Target, an F-box domain-containing protein from Aspergillus: MPCSGTTNTPTISATPSPNFLDLPLKIRNNIYKQVLAIPHPLHIFQDPGCPLEAFAPEKPCFWLALTCVNRLISNETRKILYSVTQFTLQEMETTCHQGTLLESFLNCIGATNSGILSHLCVNFPAIERLSGASGEIRLTEHGLRRLLLLRQSCTGLKTLEILIFGQLTSNLFINDQINEFARKIFLEVDAQIRGIAPLNTIVVRIYTSSIPPVAVREFLQRLGWTVKLGDA

Starting minibinder, the first parent: MNEERHRLPLEGEDPEKFLASIKDPAELDALIAQMRQVLRQSEEYLAQVEDDEEMAEYRESFIRLIEPLLENMIAVRNQ

Co-folded model of the target and the binder:
Amino acid sequence: MPCSGTTNTPTISATPSPNFLDLPLKIRNNIYKQVLAIPHPLHIFQDPGCPLEAFAPEKPCFWLALTCVNRLISNETRKILYSVTQFTLQEMETTCHQGTLLESFLNCIGATNSGILSHLCVNFPAIERLSGASGEIRLTEHGLRRLLLLRQSCTGLKTLEILIFGQLTSNLFINDQINEFARKIFLEVDAQIRGIAPLNTIVVRIYTSSIPPVAVREFLQRLGWTVKLGDA
Amino acid sequence: MNEERHRLPLEGEDPEKFLASIKDPAELDALIAQMRQVLRQSEEYLAQVEDDEEMAEYRESFIRLIEPLLENMIAVRNQ
């Protein structure tokens, strides 16, 4: 006589299967990592009048769709995305104000996820030359605001990469050496970003036509910064 | 480089409304394909987890979460 699979056990453990959310969080997170991981920095940009976009040419359309399935999965997948991805927020030279991309990105992802970010790559803060004969340079008000924004919002940041391009190299490295005004700027930047408690890796990537002088590299290395040249 | 740009979800946005807003047939085809890939990747990972009866039921529960969304997308596509 087949017991016919009818277990007349009057229990509450009846037909409903376990919910996906009953899986241990570690298992769910590994699934999200399989779906969402990208093996290179994710470049973020915003064309005028457009939403923020991520550039990932090898990824299929809607590869982020898992973040939109429902609110519960969205919250969990966003935490994974923002904690494991290296984000590059390089400003285009055509923008009027440096730092608008960083603010837009942090507003887009929200305060909780801003605090989860572990790796960012951003432009060096804006500097200005003071009028008069002194040749003095300093951080602009916008540059100082970007440093403050990083300290206040990116409280979980472990790695910060700082990009130095073009005219900025000429202003910072006069005669292929670091001058006293530039030293003050680097020291101020270093002091501000060290306010991020978990920060342990600072990379400066310098795009120049020639190798920066030994004096420049030694100064930055004394700050504890890792110096890299262009894309090499 | 290619124009393969991807929208980031906004803080405070209702994620279900975003998926429901997609009506263009080419976008629906791409979305359906991506959701099928999500299911395949999830099944492949879950097949590696050391098995017991309960874990097999968890594998099926993820499929049951996604399949109704997928069926709805297909239905909209075929209108």

All structures and effects below came from comparing computed predictions, and none was measured.

## Variant 1: His6Leu

Binder loop residue His6 paired its backbone with target Ala54, hydrogen-bonded to Ala56 and Trp63, and lay against Lys59. The variant was expected to be a weaker binder and was dropped. Leucine touched target Leu42, Ala54, Phe55 and Trp63 but made none of those hydrogen bonds, and binder Arg5 lost its salt bridge to target Asp47. Losing the Ala54 pairing may have unsettled the loop.

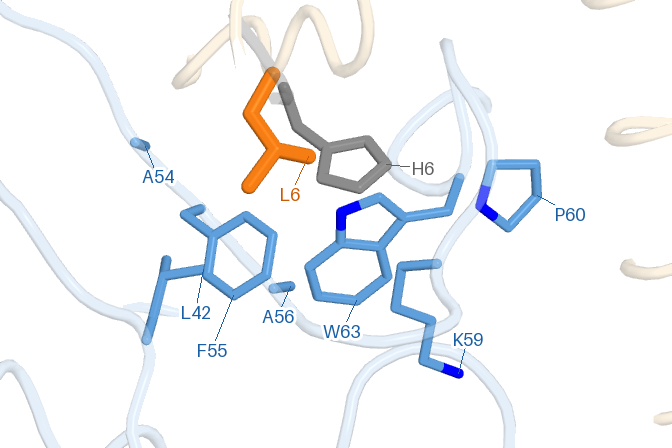
His6Leu, with the old side chain gray, the new one orange, and target residues including Ala54, Ala56 and Trp63 blue. In every panel, a dashed line is a polar contact in that particular model; the text follows the consensus of the predictions, so the two can differ.

## Variant 2: Ile22Met/Glu57Lys

Binder Ile22, in a loop, touched target Phe62, while Glu57 in binder helix 3 met target Pro18. A weaker binder was expected, so the parent stayed. Methionine still reached Phe62, but lysine found no stable partner, and binder Pro15 left target Ser74. Either mutation could have been responsible.

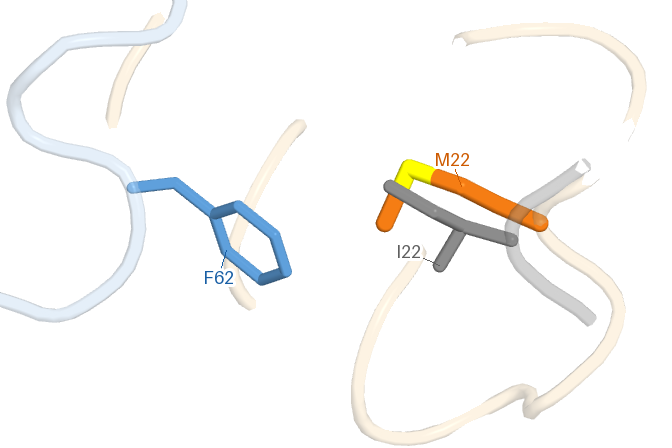
Ile22Met beside target Phe62.

## Variant 3: Arg5Ala/Met55Arg

Binder loop residue Arg5 rested on target Phe45 and formed salt bridges with Asp47 and Glu53. Met55, in binder helix 3, touched target Leu23. This pair was expected to give a much weaker binder and was discarded. No reliable complex emerged, but alanine cannot form salt bridges, and a charge probably suited Leu23 poorly.

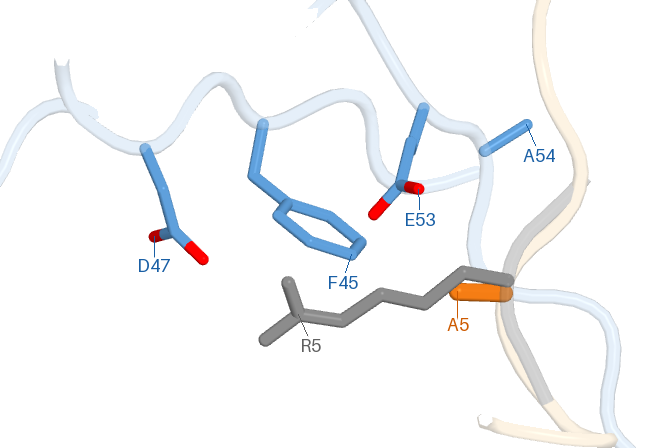
Arg5Ala with target Phe45, Asp47 and Glu53.

## Variant 4: Pro15Asn

Pro15, in binder helix 1, sat against target Cys68, Asn70 and Ser74. With asparagine, the design was expected to be a far weaker binder and was not kept. Its placement on the target was uncertain. Proline's rigid, nonpolar ring may have both shaped the helix start and fitted this surface.

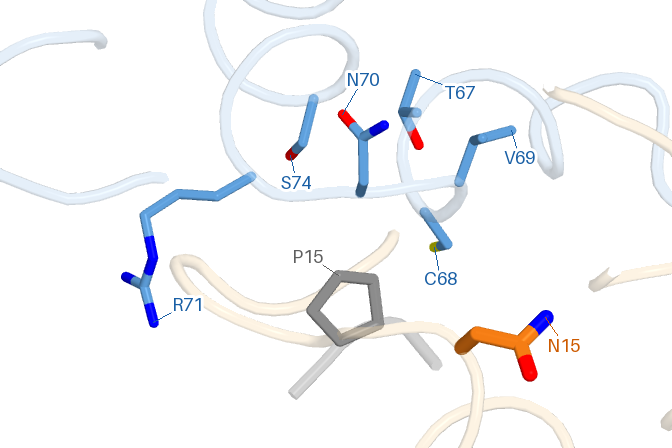
Pro15Asn near target Cys68, Asn70 and Ser74.

## Variant 5: Leu8Lys/Gln34Ile

Binder loop residue Leu8 contacted target Ile44, Ala54 and Phe105, and Gln34 in binder helix 2 contacted target Phe62 and Trp63. A much weaker binder was expected, leaving the parent in place. The binding arrangement could not be predicted reliably. Charge in a hydrophobic patch was a plausible cause, though neither mutation was tested alone.

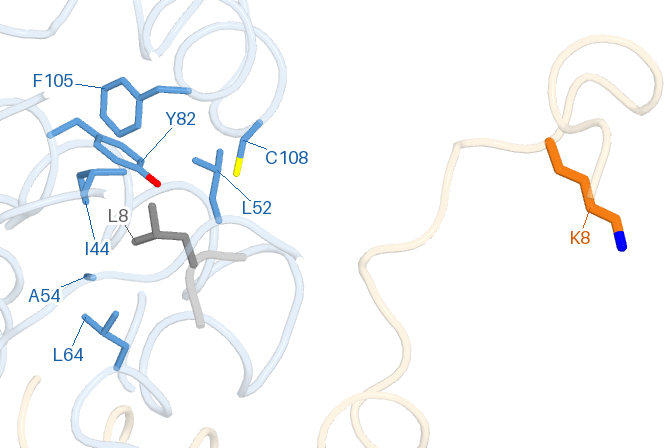
Leu8Lys laid onto the parent's pose, near target Ile44, Ala54 and Phe105.

## Variant 6: Val49Phe

Val49, in binder helix 2, only grazed target Ile27. The variant was expected to be a stronger binder and became the parent. Phenylalanine also made only marginal contact, while binder Met55 now settled against Ile27. The larger ring may have adjusted nearby packing, but the contacts offered no firm explanation.

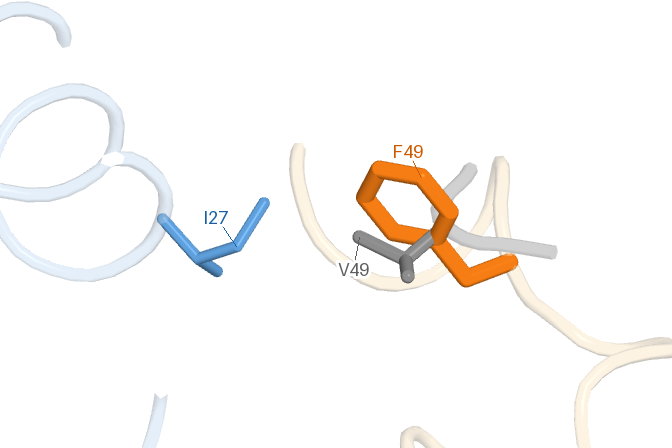
Val49Phe beside target Ile27.

## Variant 7: Gln37Glu

Gln37, in binder helix 2, had no consistent target contact. Binding was expected to be about the same, and the parent was retained. Glutamate likewise found no partner. Binder Tyr58 gained contact with target Asn19, while binder Gln41 lost its hydrogen bond to target Gln34 and binder Met55 left target Ile27. These shifts apparently cancelled or mattered little.

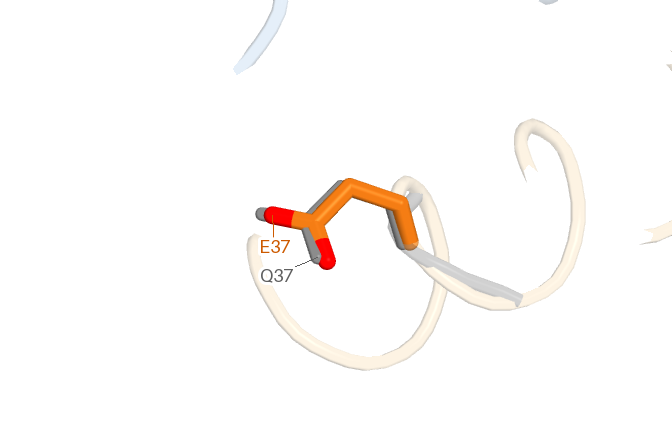
Gln37Glu, with no target residue close enough to draw.

## Variant 8: Glu3Ser/Tyr58Ser

Binder loop residue Glu3 brushed target Ala56 and Lys59, whereas Tyr58 in binder helix 3 lay across target Pro18, Asp22 and Leu23. The result was expected to be a weaker binder and was set aside. Ser3 still brushed Lys59, and Ser58 kept only Leu23. The missing aromatic surface seemed the likelier cause, although it was not isolated.

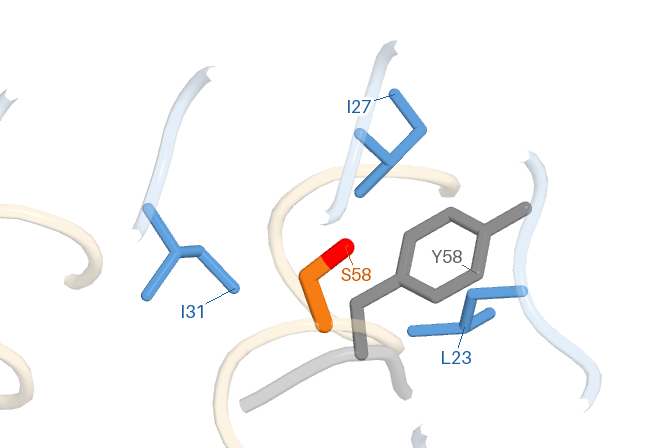
Tyr58Ser near target Leu23, Ile27 and Ile31, with the parent laid onto the new pose.

## Variant 9: Glu11Tyr/Tyr58Ser

In the parent, loop residue Glu11 formed a salt bridge with target Arg78, paired backbones with Cys108, and touched Ile109 and Gly110. Binder Tyr58 covered target Pro18, Asp22 and Leu23. This combination was expected to be a much weaker binder and was dropped. Tyr11 kept everything but the salt bridge, and Ser58 again reached only Leu23. The steeper decline than in variant 8 suggested that the bridge mattered.

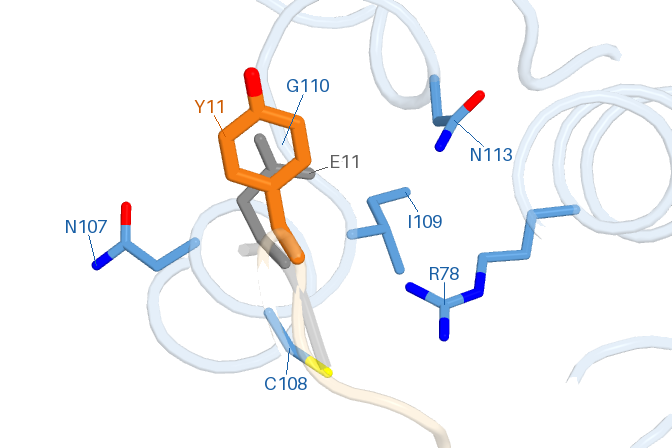
Glu11Tyr with target Arg78, Cys108, Ile109 and Gly110.

## Variant 10: Glu11Lys

This mutation reversed the charge of binder Glu11, the partner of target Arg78. On its own it was expected to make a far weaker binder, so glutamate stayed. Lysine preserved the backbone bond to target Cys108 and contact with Gly110, but lost the salt bridge and Ile109. Repulsion from Arg78 probably added to the cost.

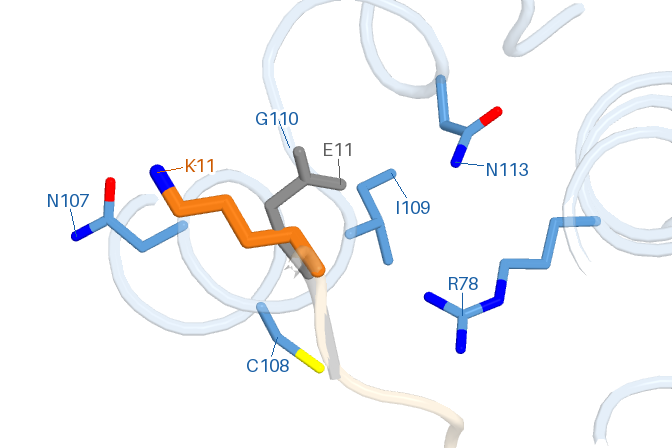
Glu11Lys near target Arg78, Cys108 and Gly110.

## Variant 11: Tyr58Glu

An acid replaced the binder ring spanning target Pro18, Asp22 and Leu23. A much weaker binder was expected, and the parent stood. No dependable complex was obtained. Glutamate plausibly gave up the ring's packing while also repelling Asp22.

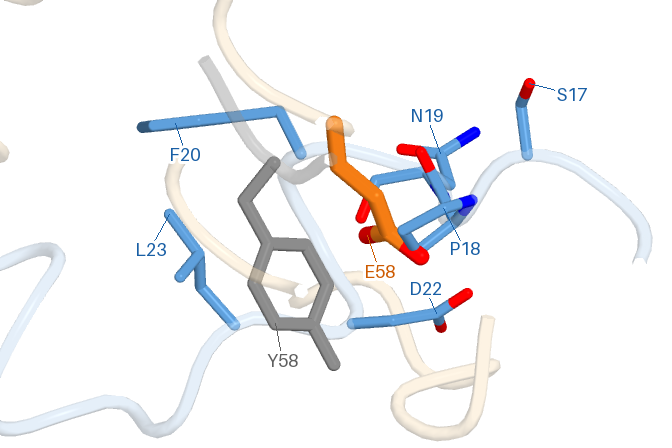
Tyr58Glu laid onto the parent's pose, beside target Pro18, Asp22 and Leu23.

## Variant 12: Glu11Asp/Phe62His

Binder Glu11 bridged to target Arg78, and Phe62 in binder helix 3 rested against target Phe20. The variant was expected to be a weaker binder and was not adopted. Aspartate retained the bridge and the other contacts, but histidine scarcely reached Phe20. Binder Ser61 also stopped packing against Phe20, and binder Leu8 left target Ala54. Poorer coverage of Phe20 was a likely cause, though the shorter acid could have contributed.

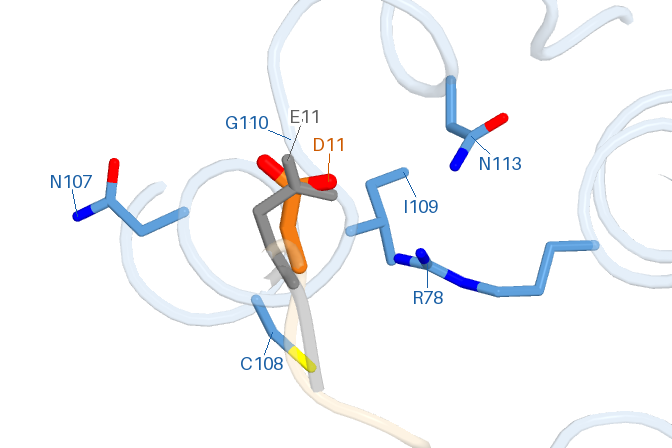
Glu11Asp with target Arg78, Cys108 and Ile109.

## Variant 13: Pro9Thr/Gln34Glu

Binder loop residue Pro9 touched target Thr67 and Arg78, and binder Gln34 lay against target Phe62 and Trp63. Together the mutations were expected to yield a far weaker binder, and neither was kept. Thr9 traded its packing for a backbone hydrogen bond to Arg78, Glu34 held both aromatic contacts, and binder Leu8 lost target Ala54. A looser loop or a partly buried charge could have been responsible.

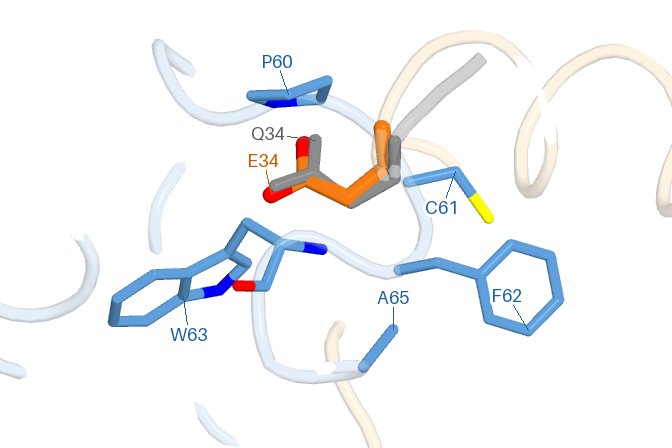
Gln34Glu beside target Phe62 and Trp63.

## Variant 14: His6Ile/Leu8Ile

In the parent's loop, His6 hydrogen-bonded to the backbones of target Ala54, Ala56 and Lys59 and touched Trp63. Binder Leu8 met target Ala54 and Phe105. The variant was expected to be a stronger binder and became the parent.

Unlike leucine earlier, Ile6 kept the Ala54 backbone pairing, and it nestled among target Ala54, Phe55, Ala56, Lys59, Trp63 and Leu64. Ile8 touched target Glu53 and Ala54. Binder Glu4 shifted from target Phe55, Ala56 and Pro57 to Pro60, and both it and binder Arg7 bonded to the backbone of target Cys61. Broader nonpolar packing and the reseated loop probably helped, but neither mutation could be credited alone.

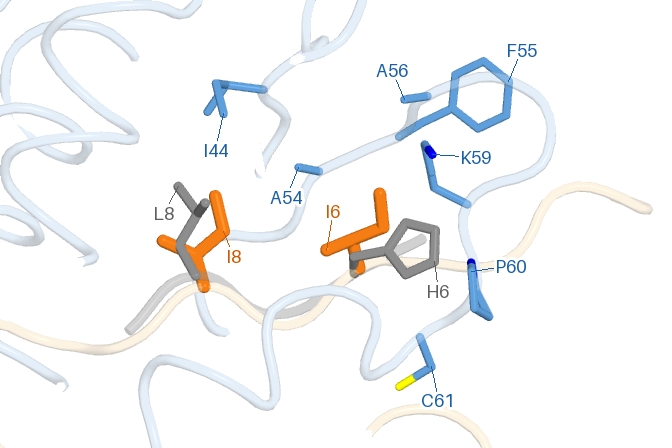
His6Ile/Leu8Ile with target Ile44, Ala54, Phe55, Lys59 and Cys61.

## Variant 15: Ile6Asn

Binder Ile6 filled the target patch around Phe55, Trp63 and Leu64. Asparagine was expected to make a much weaker binder, so isoleucine remained. Asn6 kept only the backbone bond to target Ala54, and the loop's links to target Pro60 and Cys61 disappeared. New contacts from binder Ile8 to target Ile44 and Leu52 did not compensate. Backbone pairing was apparently insufficient without side-chain packing.

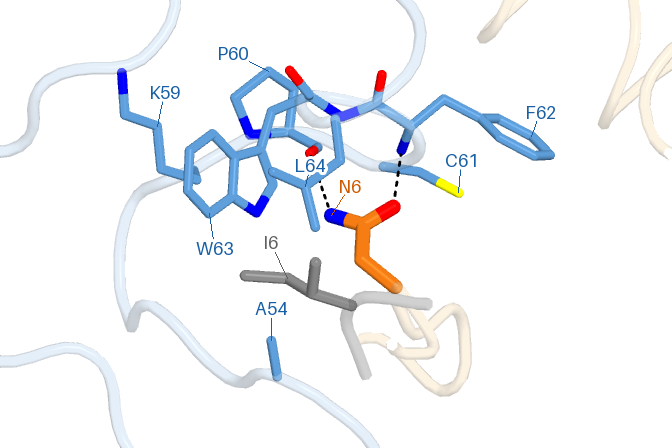
Ile6Asn near target Ala54, Cys61, Trp63 and Leu64.

## Variant 16: Ile6His/Leu10Phe

Histidine returned to the patch occupied by binder Ile6, and phenylalanine replaced binder loop residue Leu10, which touched target Cys108. A weaker binder was expected, and the parent was kept. His6 paired with target Ala54 and bonded to Ala56 but packed less widely. Phe10 kept Cys108 and added a backbone hydrogen bond to target Arg78. Binder Glu4 resumed its earlier contacts, and both bonds to target Cys61 vanished. With Ile8 still present, this suggested that position 6 governed the loop's seating, although Leu10Phe clouded the comparison.

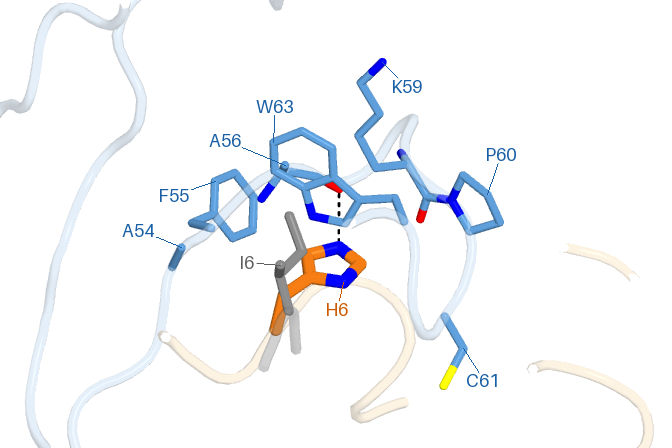
Ile6His with target Ala54, Ala56, Lys59 and Trp63.

## Final design

Variant 14, carrying His6Ile/Leu8Ile/Val49Phe, was the best overall and was expected to be a much stronger binder than the starting design.

Final sequence: MNEERIRIPLEGEDPEKFLASIKDPAELDALIAQMRQVLRQSEEYLAQFEDDEEMAEYRESFIRLIEPLLENMIAVRNQ

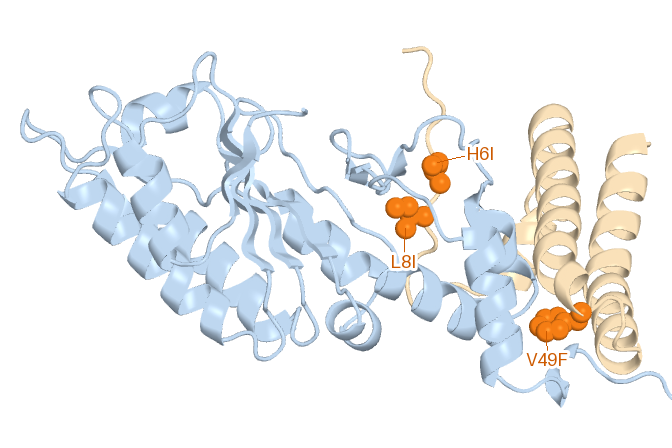
The final complex, with the target pale blue, the binder pale orange and the side chains that differ from the start as orange spheres.

The predictions favored a binder loop paired with the target backbone at Ala54, Cys61 and Cys108. Within that loop they favored isoleucine at 6, a nonpolar residue at 8, Arg5 facing target Asp47 and Glu53, and an acid at 11 facing target Arg78. In the binder's helices, they preferred Pro15, Phe49, Tyr58 over target Pro18 and Leu23, and Phe62 against target Phe20, while position 37 tolerated an acid.

They disfavored leucine or asparagine at binder position 6, positive charge at 11, asparagine at 15, and an acid at 58. Support for binder Arg5, Ile8 and Phe62, and for keeping Pro9, Gln34 and Met55, was less certain because it came only from paired mutations.